Side-chain changes in an antibody Fv against a Saccharibacter floricola nuclease

Target nuclease (possibly a single domain of it): MQNKPHPLTIIARKYNITMTPHELETILTEIGLSNSALARHVNRSEGNVRQWRKGVSKIPDDVAEWLREYHYFFQKNPPPQRKG

Starting Fv: VH: DVQLQESGPSLVKPSQTLSLTCSVTGDSVSSNDWSWIRKFPGNRLEYMGFVDDDGEKEYNPSLKSRISITRDTSKNQYYLDLNSVTTEDTATYYCANLYHDYWGQGTLVTVSA VL: DIVLTQSPATLSVTPGNSVSLSCRASQSVDSNLHWYQQKSHESPRLLIKYASELLSGIPSRFSGSGSGTDFTLSINSVETEDFGMYFCQQPYDVIHTFGGGTKLEIK

The two are predicted to dock like this:
């Protein structure tokens, strides 16, 4: 299990930094997580995810924290590159 | 500027279908989320549902299978159909986009025998 | 459904005095709570989004506070143009809900 959160997650938690729609979009695009996949992971609807991405509602803090940690792991472990 | 305008009947008989049109100018109906909200006598507001920019719909569970929200991108309009109305559906109906704070002027619909 | 309970139902105030309006949610909505004003024969107007973010063009005498389940709209030095209905609204769920409203009226 994760026992050592990303330094940016610790900073966001300490300073109560809300995830913006731009940050959410960047994370989802970079890790390739679809609206439906995110919704299933956090037990919400695809409609909720669309509303977070549009800024209609703010993403819950616990989902944002999880996404930041997931994104950090993805960055540390990039997909295998194909040889040209 | 973006403008929303409701149109439709002001009187509907019980058990019939209430059908309203929202005409949108200044923005494309395919580029935003478009909602219907109603205000009952006594000033209670109810969010009825929406159609999004992909054409997906979400409806208030209290209205369940009675409600349908659709759009026509060629006319730049979206619609409310509410089936099997009763006198409890008497309200002022607004078309709206809550994120941008766009509202129509509202149209009073009375359901009466 | 997330139920929003507004209190008081009616608030009578002499212009120049300050007031606070309460909105209580049946479950946490984090900061997903908006405040609307609706005057007679007008459509609602958004005043504050996300509990405390004042919209451009709204007078600074309006402010919002709270998170989770308890929220407050404050109006410092009420002016005659402020009388009307005030609604809280949660966009936390896909299907939004509104509070029952507070009527702000002249004393």
């Amino acid at each position: 299990m994760q026992n050592k959160p990303h330094p940016l997650t610790i900073i966001a938690r300490k300073y109560n930094i809300t995830m913006t729609p731009h940050e959410l979009e960047t994370i989802l695009t970079e890790i390739g997580l679809s609206n439906s996949a995110l919704a299933r992971h956090v037990n919400r609807s695809e409609g909720n995810v669309r509303q977070w991405r549009k800024g209609v509602s703010k993403i819950p803090d616990d989902v944002a924290e999880w996404l930041r940690e997931y994104h950090y792991f993805f960055q540390k472990n990039p997909p295998p590159q194909r040889k040209g | 500027d973006v403008q929303l305008q409701e149109s439709g009947p002001s009187l509907v008989k019980p058990s019939q279908t209430l059908s309203l049109t929202c005409s949108v100018t200044g923005d494309s109906v395919s580029s935003n989320d478009w909602s219907w909200i109603r205000k009952f006598p006594g000033n209670r507001l109810e969010y009825m549902g929406f159609v999004d920019d992909d054409g997906e719909k979400e409806y208030n569970p209290s209205l369940k299978s009675r409600i349908s929200i659709t759009r026509d991108t060629s006319k730049n309009q979206y619609y409310l159909d509410l089936n099997s109305v009763t006198t409890e559906d008497t309200a002022t109906y607004y078309c709206a986009n809550l994120y941008h704070d766009y509202w129509g002027q509202g149209t009073l619909v009375t359901v009466s025998a | 459904d997330i139920v929003l309970t507004q209190s008081p139902a009616t608030l009578s105030v002499t212009p120049g005095n300050s007031v606070s309006l309460s909105c209580r949610a049946s479950q946490s909505v984090d900061s997903n709570l908006h405040w609307y004003q609706q005057k007679s024969h007008e459509s609602p107007r958004l005043l504050i989004k996300y509990a405390s973010e004042l919209l451009s063009g709204i007078p600074s005498r309006f402010s919002g506070s709270g998170s989770g389940t308890d929220f407050t709209l404050s109006i410092n030095s009420v002016e005659t143009e402020d009388f009307g209905m005030y609604f809280c609204q949660q966009p936390y769920d896909v299907i939004h809900t509104f509070g029952g409203g507070t009527k702000l009226e002249i004393k």

The site comprised target residues Glu46, Gly47, Asn48, Arg50, Gln51, Lys54 and Asp61 in helices, and Arg44, Ser45, Gly55, Val56, Ser57, Lys58 and Pro60 in loops. Binder residues are marked HC (heavy chain) or LC (light chain) and numbered sequentially along each chain; unmarked residues belong to the target. All structures and outcomes were computed predictions, and none was tested experimentally.

Round 1. HC Asp52Ser and LC Tyr92Val were made together in the starting design. HC Asp52, in CDR-H2, had only grazed Arg50 and Lys54, whereas LC Tyr92, in CDR-L3, had rested against Arg44 and Pro60 and hydrogen-bonded to Arg44 through both side chain and backbone. With these changes, the binder was predicted to grip the target worse, and the starting design remained the current lead. The variant could not be placed reliably. Valine may have been too short to replace the ring, although the two effects were not separated.

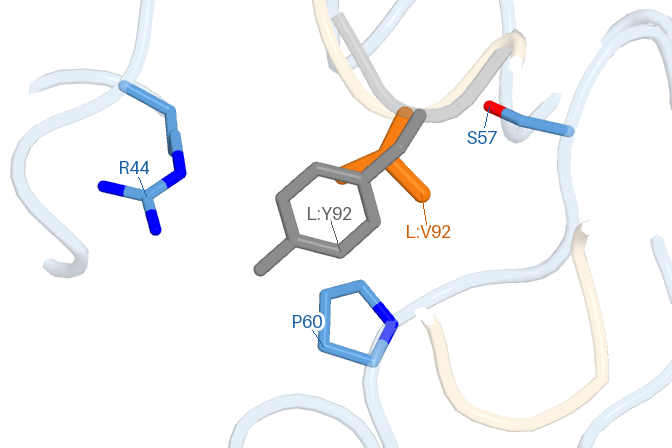
LC Tyr92Val is shown with the old side chain in gray, the new one in orange, and target residues Arg44, Ser57 and Pro60 in blue. The close-ups each come from a single predicted structure, whose polar contacts are dashed; the description keeps to bonds found in a majority of the models.

Round 2. LC Tyr92Phe removed only the hydroxyl from the ring lying against Arg44 and Pro60. The model estimated that binding was essentially unchanged, and the change was not kept. Phenylalanine still touched both residues, and its backbone hydrogen-bonded to Asn48, but the hydrogen bonds to Arg44 were gone. The ring therefore seemed to matter more than its hydroxyl.

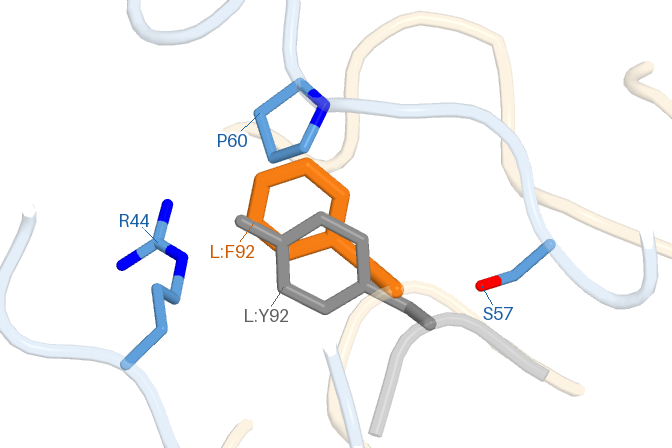
LC Tyr92Phe is shown with target residues Arg44, Ser57 and Pro60.

Round 3. HC Glu58Asp shortened a CDR-H2 acid that had formed a salt bridge with Arg50. Checked in silico, the change looked like a wash, and glutamate stayed. Aspartate made only glancing contact with Gly47 and Arg50, suggesting that this particular salt bridge contributed little.

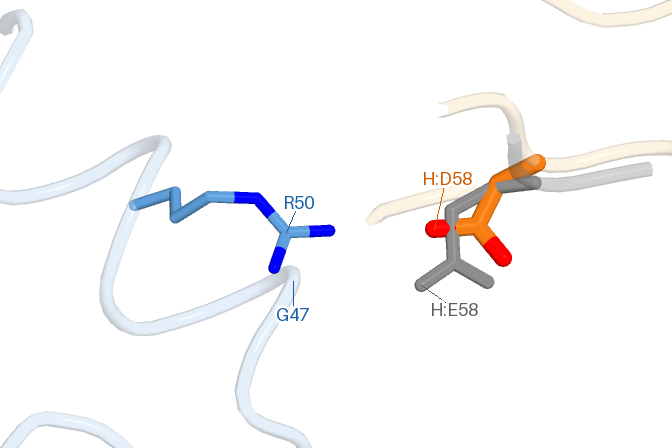
HC Glu58Asp is shown with target residues Gly47 and Arg50.

Round 4. LC Val94Phe enlarged a CDR-L3 residue that had nestled against Gly47, Asn48 and Gln51, with a hydrogen bond from its backbone to Gln51. The variant was expected to bind more weakly than the current lead and was dropped. No dependable binding geometry emerged. The ring was probably too bulky to sit comfortably so close to the target helix.

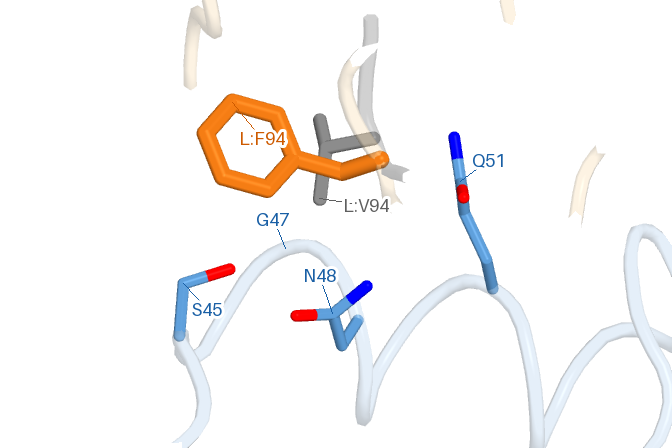
LC Val94Phe is shown with target residues Ser45, Gly47, Asn48 and Gln51.

Round 5. HC Asp33Gln neutralized a CDR-H1 salt-bridge partner of Lys54, while LC Tyr92Lys replaced the ring beside Arg44 and Pro60. Introducing the pair decreased predicted affinity, and neither change was retained. The new contacts were too uncertain to describe. Loss of the charge pair, loss of the ring or repulsion between lysine and Arg44 could each have contributed.

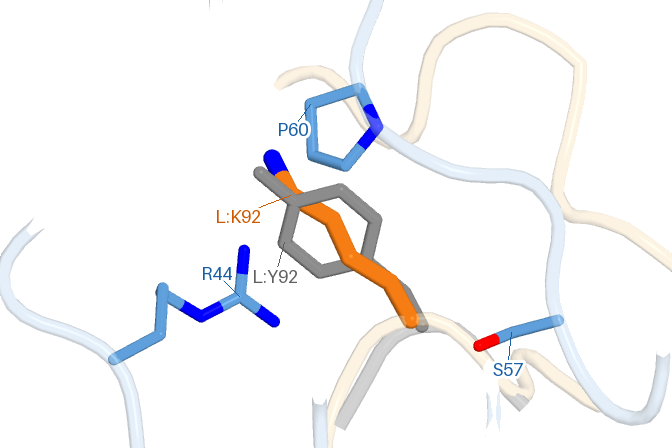
LC Tyr92Lys, laid onto the earlier design's pose, is shown with target residues Arg44, Ser57 and Pro60.

Round 6. HC Asp53Pro replaced a CDR-H2 acid paired with Lys54, and LC Val94Ile added a carbon to the side chain facing Gly47, Asn48 and Gln51. With both changes, the modelled grip on the target was worse, so the current lead stood. The model gave no trustworthy arrangement of the complex. Proline cannot form a salt bridge and may have distorted the loop, while isoleucine may have crowded the helix; neither was tested alone.

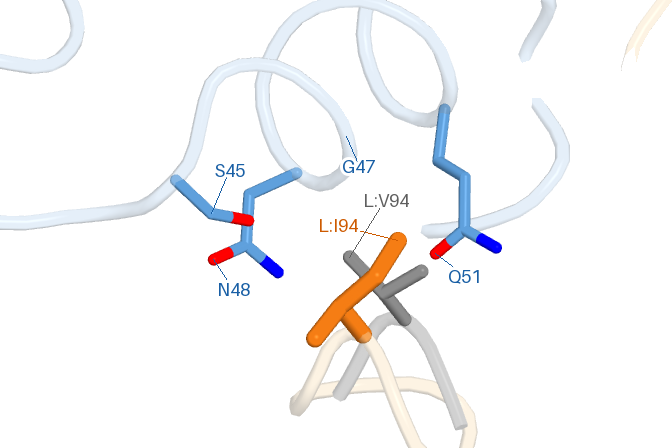
LC Val94Ile is shown with target residues Ser45, Gly47, Asn48 and Gln51.

Round 7. HC Tyr99Leu replaced a CDR-H3 ring that had lain against Gly55 and Val56. The model estimated that this boosted binding, and the variant became the current lead. Leucine touched only Val56, and LC Tyr50 gained a hydrogen bond to the Val56 backbone. A smaller aliphatic side chain plausibly preserved the hydrophobic contact while letting the target loop settle against the light chain.

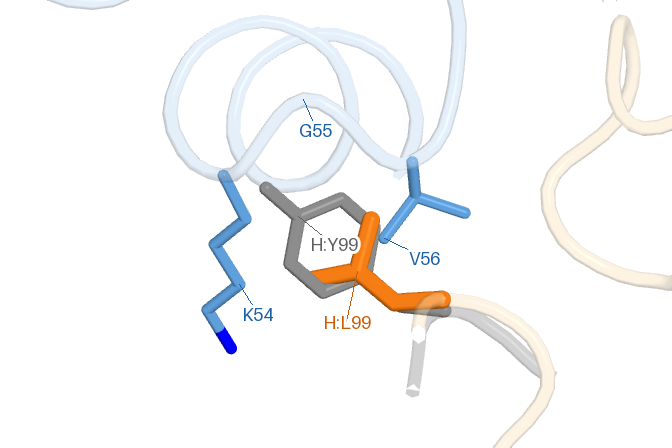
HC Tyr99Leu is shown with target residues Lys54, Gly55 and Val56.

Round 8. LC Val94Arg put a long, positive side chain where valine had met Gly47, Asn48 and Gln51. In silico, this looked like a large downgrade, and it was discarded. The binder could not be positioned with confidence. Crowding was again a likely cause, perhaps compounded by bringing positive charge to a site rich in arginine and lysine.

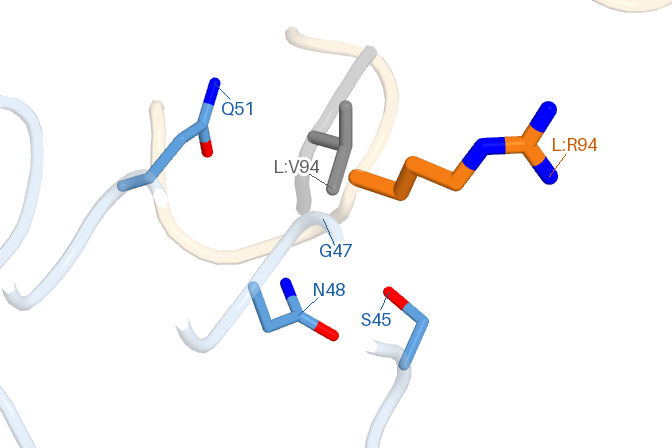
LC Val94Arg, laid onto the earlier design's pose, is shown with target residues Ser45, Gly47, Asn48 and Gln51.

Round 9. HC Phe50Leu and HC Asp52Glu were combined in CDR-H2. HC Phe50 had brushed Gln51, and HC Asp52 formed a salt bridge with Lys54 in the current lead. The variant was expected to bind more strongly, and both changes were carried forward. HC Leu50 made no consistent contact, but HC Glu52 lay along Arg50 and formed salt bridges with both Arg50 and Lys54. HC Glu56 also came into contact with Arg50. The longer reach of HC Glu52 offered a plausible explanation, although its effect was not isolated.

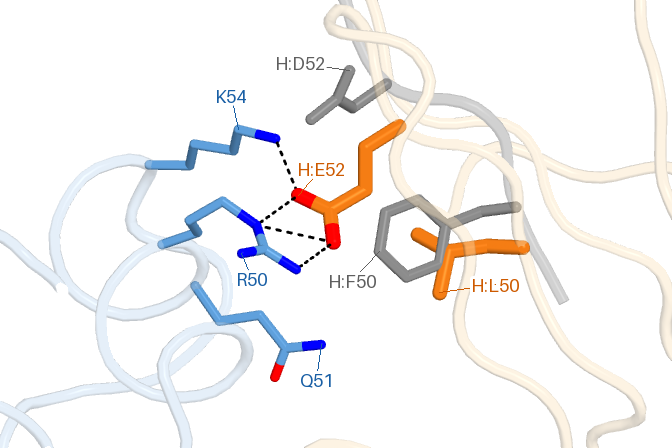
HC Asp52Glu and HC Phe50Leu are shown with target residues Arg50, Gln51 and Lys54.

Round 10. HC Glu52Asp shortened the acid spanning Arg50 and Lys54, and HC Leu99Gly removed the side chain touching Val56. Introducing them sharply decreased computed affinity, and both were rejected. No reliable complex was obtained. Aspartate had been tolerated in earlier leads, so glycine probably added to the loss by giving up hydrophobic contact and loosening CDR-H3, but their shares remained unknown.

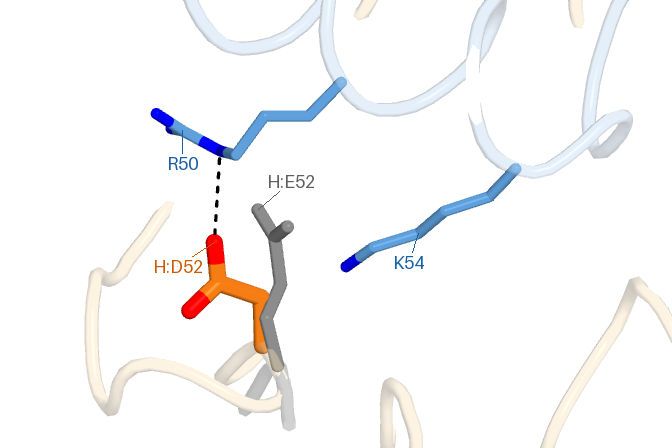
HC Glu52Asp is shown with target residues Arg50 and Lys54.

Round 11. HC Asp53Tyr exchanged a salt-bridge partner of Lys54 for an aromatic residue. With this change, the binder was predicted to hold the target less well, and aspartate was retained. Tyrosine leaned against Lys54 without pairing with its charge. This single change suggested that negative charge was worth more here than added surface.

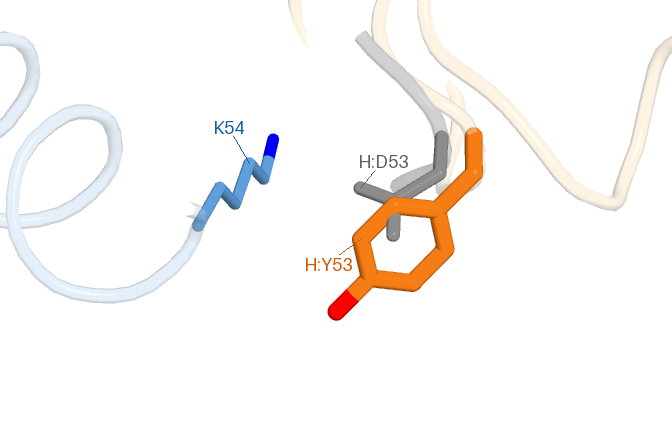
HC Asp53Tyr is shown with target residue Lys54.

Round 12. HC Leu50Phe restored the original ring at a position that had no lasting target contact, and HC Glu56Tyr replaced a CDR-H2 acid resting against Arg50. The model estimated that the pair boosted binding, making this variant the current lead. HC Phe50 only skimmed Gln51, whereas HC Tyr56 covered Glu46, Gly47 and Arg50 and hydrogen-bonded to the Gly47 backbone. Arg50 gained a salt bridge with HC Asp54 and lost the one with HC Glu58, which now hydrogen-bonded to the Gly47 backbone. LC Asn32 lost contact with Ser57. The broad fit of tyrosine against the helix may have explained the gain, but a contribution from HC Phe50 could not be excluded.

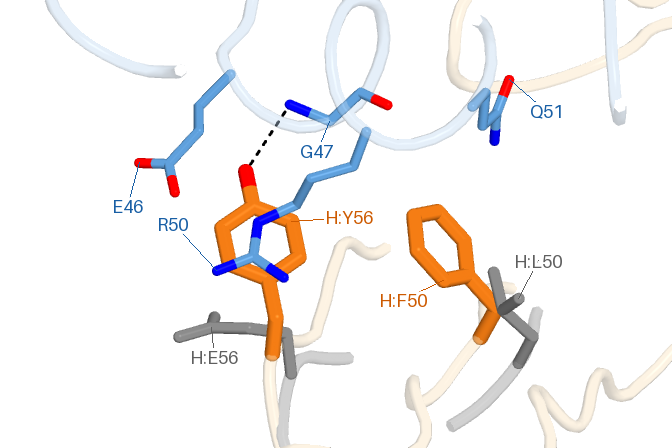
HC Glu56Tyr and HC Leu50Phe are shown with target residues Glu46, Gly47, Arg50 and Gln51.

Round 13. LC Tyr50Leu was paired with LC Val94Phe. LC Tyr50, in CDR-L2, had hydrogen-bonded to the backbones of Gly55 and Val56 and lain against Ser57 and Lys58; LC Val94 had touched Gly47 and Asn48 and bonded through its backbone to Gln51. The variant was expected to bind more weakly than the current lead and was set aside. LC Leu50 touched only Lys58, and LC Phe94 met Ser45, Gly47 and Asn48 without the Gln51 bond. LC Asn32 regained Ser57, but LC Glu53 lost its salt bridge with Lys58 and HC Asp33 its close packing with Lys54. The missing polar interactions probably outweighed the new contacts, and either change could have contributed.

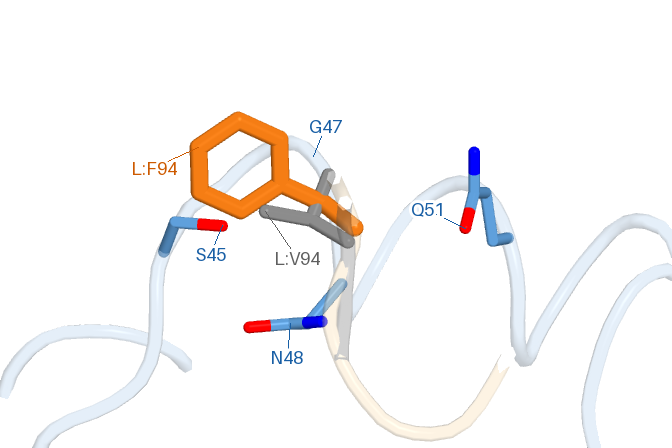
LC Val94Phe is shown with target residues Ser45, Gly47, Asn48 and Gln51.

Round 14. LC Ala51Val enlarged a CDR-L2 residue that had no persistent contact with the target. Checked in silico, it appeared neutral and was not adopted. Valine did not engage the target either, which presumably explained the lack of effect.

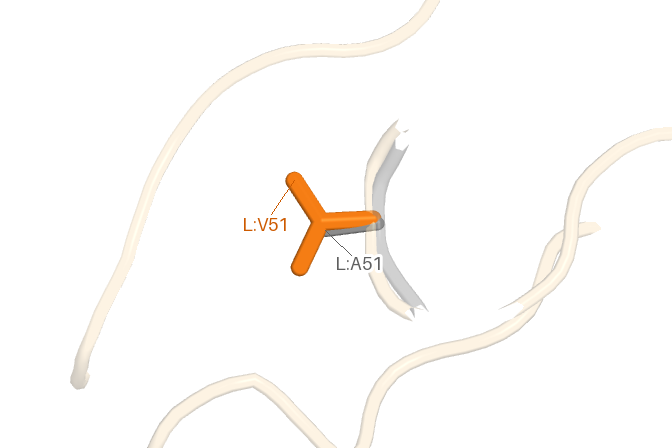
LC Ala51Val is shown, with no target residue near enough to be drawn.

Round 15. HC Asp54Asn neutralized a CDR-H2 salt-bridge partner of Arg50, and LC His96Leu replaced a CDR-L3 residue hydrogen-bonded to Gln51. Introducing both greatly decreased predicted affinity, and neither was kept. HC Asn54 scarcely reached Arg50, and LC Leu96 had no stable contact. HC Tyr56 also lost its contacts with Glu46 and Gly47, including the hydrogen bond. One or both of the original polar interactions may thus have helped hold the helix against the binder.

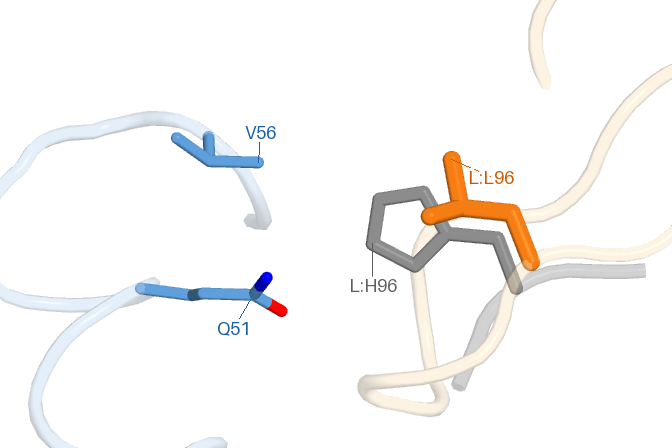
LC His96Leu is shown with target residues Gln51 and Val56.

The best design overall came from round 12 and differed from the start by HC Asp52Glu, HC Glu56Tyr and HC Tyr99Leu. It was predicted to bind far better than the starting Fv, with moderate confidence in the modelled interface.

Final Fv: VH: DVQLQESGPSLVKPSQTLSLTCSVTGDSVSSNDWSWIRKFPGNRLEYMGFVEDDGYKEYNPSLKSRISITRDTSKNQYYLDLNSVTTEDTATYYCANLLHDYWGQGTLVTVSA VL: DIVLTQSPATLSVTPGNSVSLSCRASQSVDSNLHWYQQKSHESPRLLIKYASELLSGIPSRFSGSGSGTDFTLSINSVETEDFGMYFCQQPYDVIHTFGGGTKLEIK

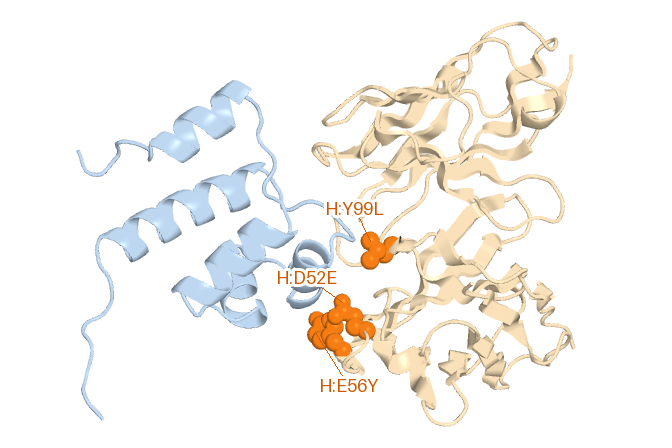
The whole final complex is shown with the target in pale blue, the binder in pale orange, and side chains that differ from the start as orange spheres.

Taken together, the predictions favored an acidic heavy-chain surface around Arg50 and Lys54, formed by HC Asp33, HC Glu52, HC Asp53 and HC Asp54, with the glutamate long enough to reach both charges. They also favored a medium-sized hydrophobic residue, HC Leu99, against Val56, and a hydrogen-bonding ring, HC Tyr56, over Gly47. Of these positions, only HC 53 and HC 99 were tested singly. HC 58 accepted either acid.

On the light chain, the preferred design kept compact LC Val94 against the helix and an aromatic ring at LC 92 beside Arg44 and Pro60. It also kept the hydrogen bonds of LC Tyr50 with the Gly55–Val56 backbone and of LC His96 with Gln51, along with the salt bridge from LC Glu53 to Lys58. The predictions argued against bulk or positive charge at LC 94 and against losing the acid at HC 53. Less directly, paired changes argued against neutralizing HC Asp33 or HC Asp54, placing glycine at HC 99, and replacing the light chain's contacting rings with nonaromatic side chains.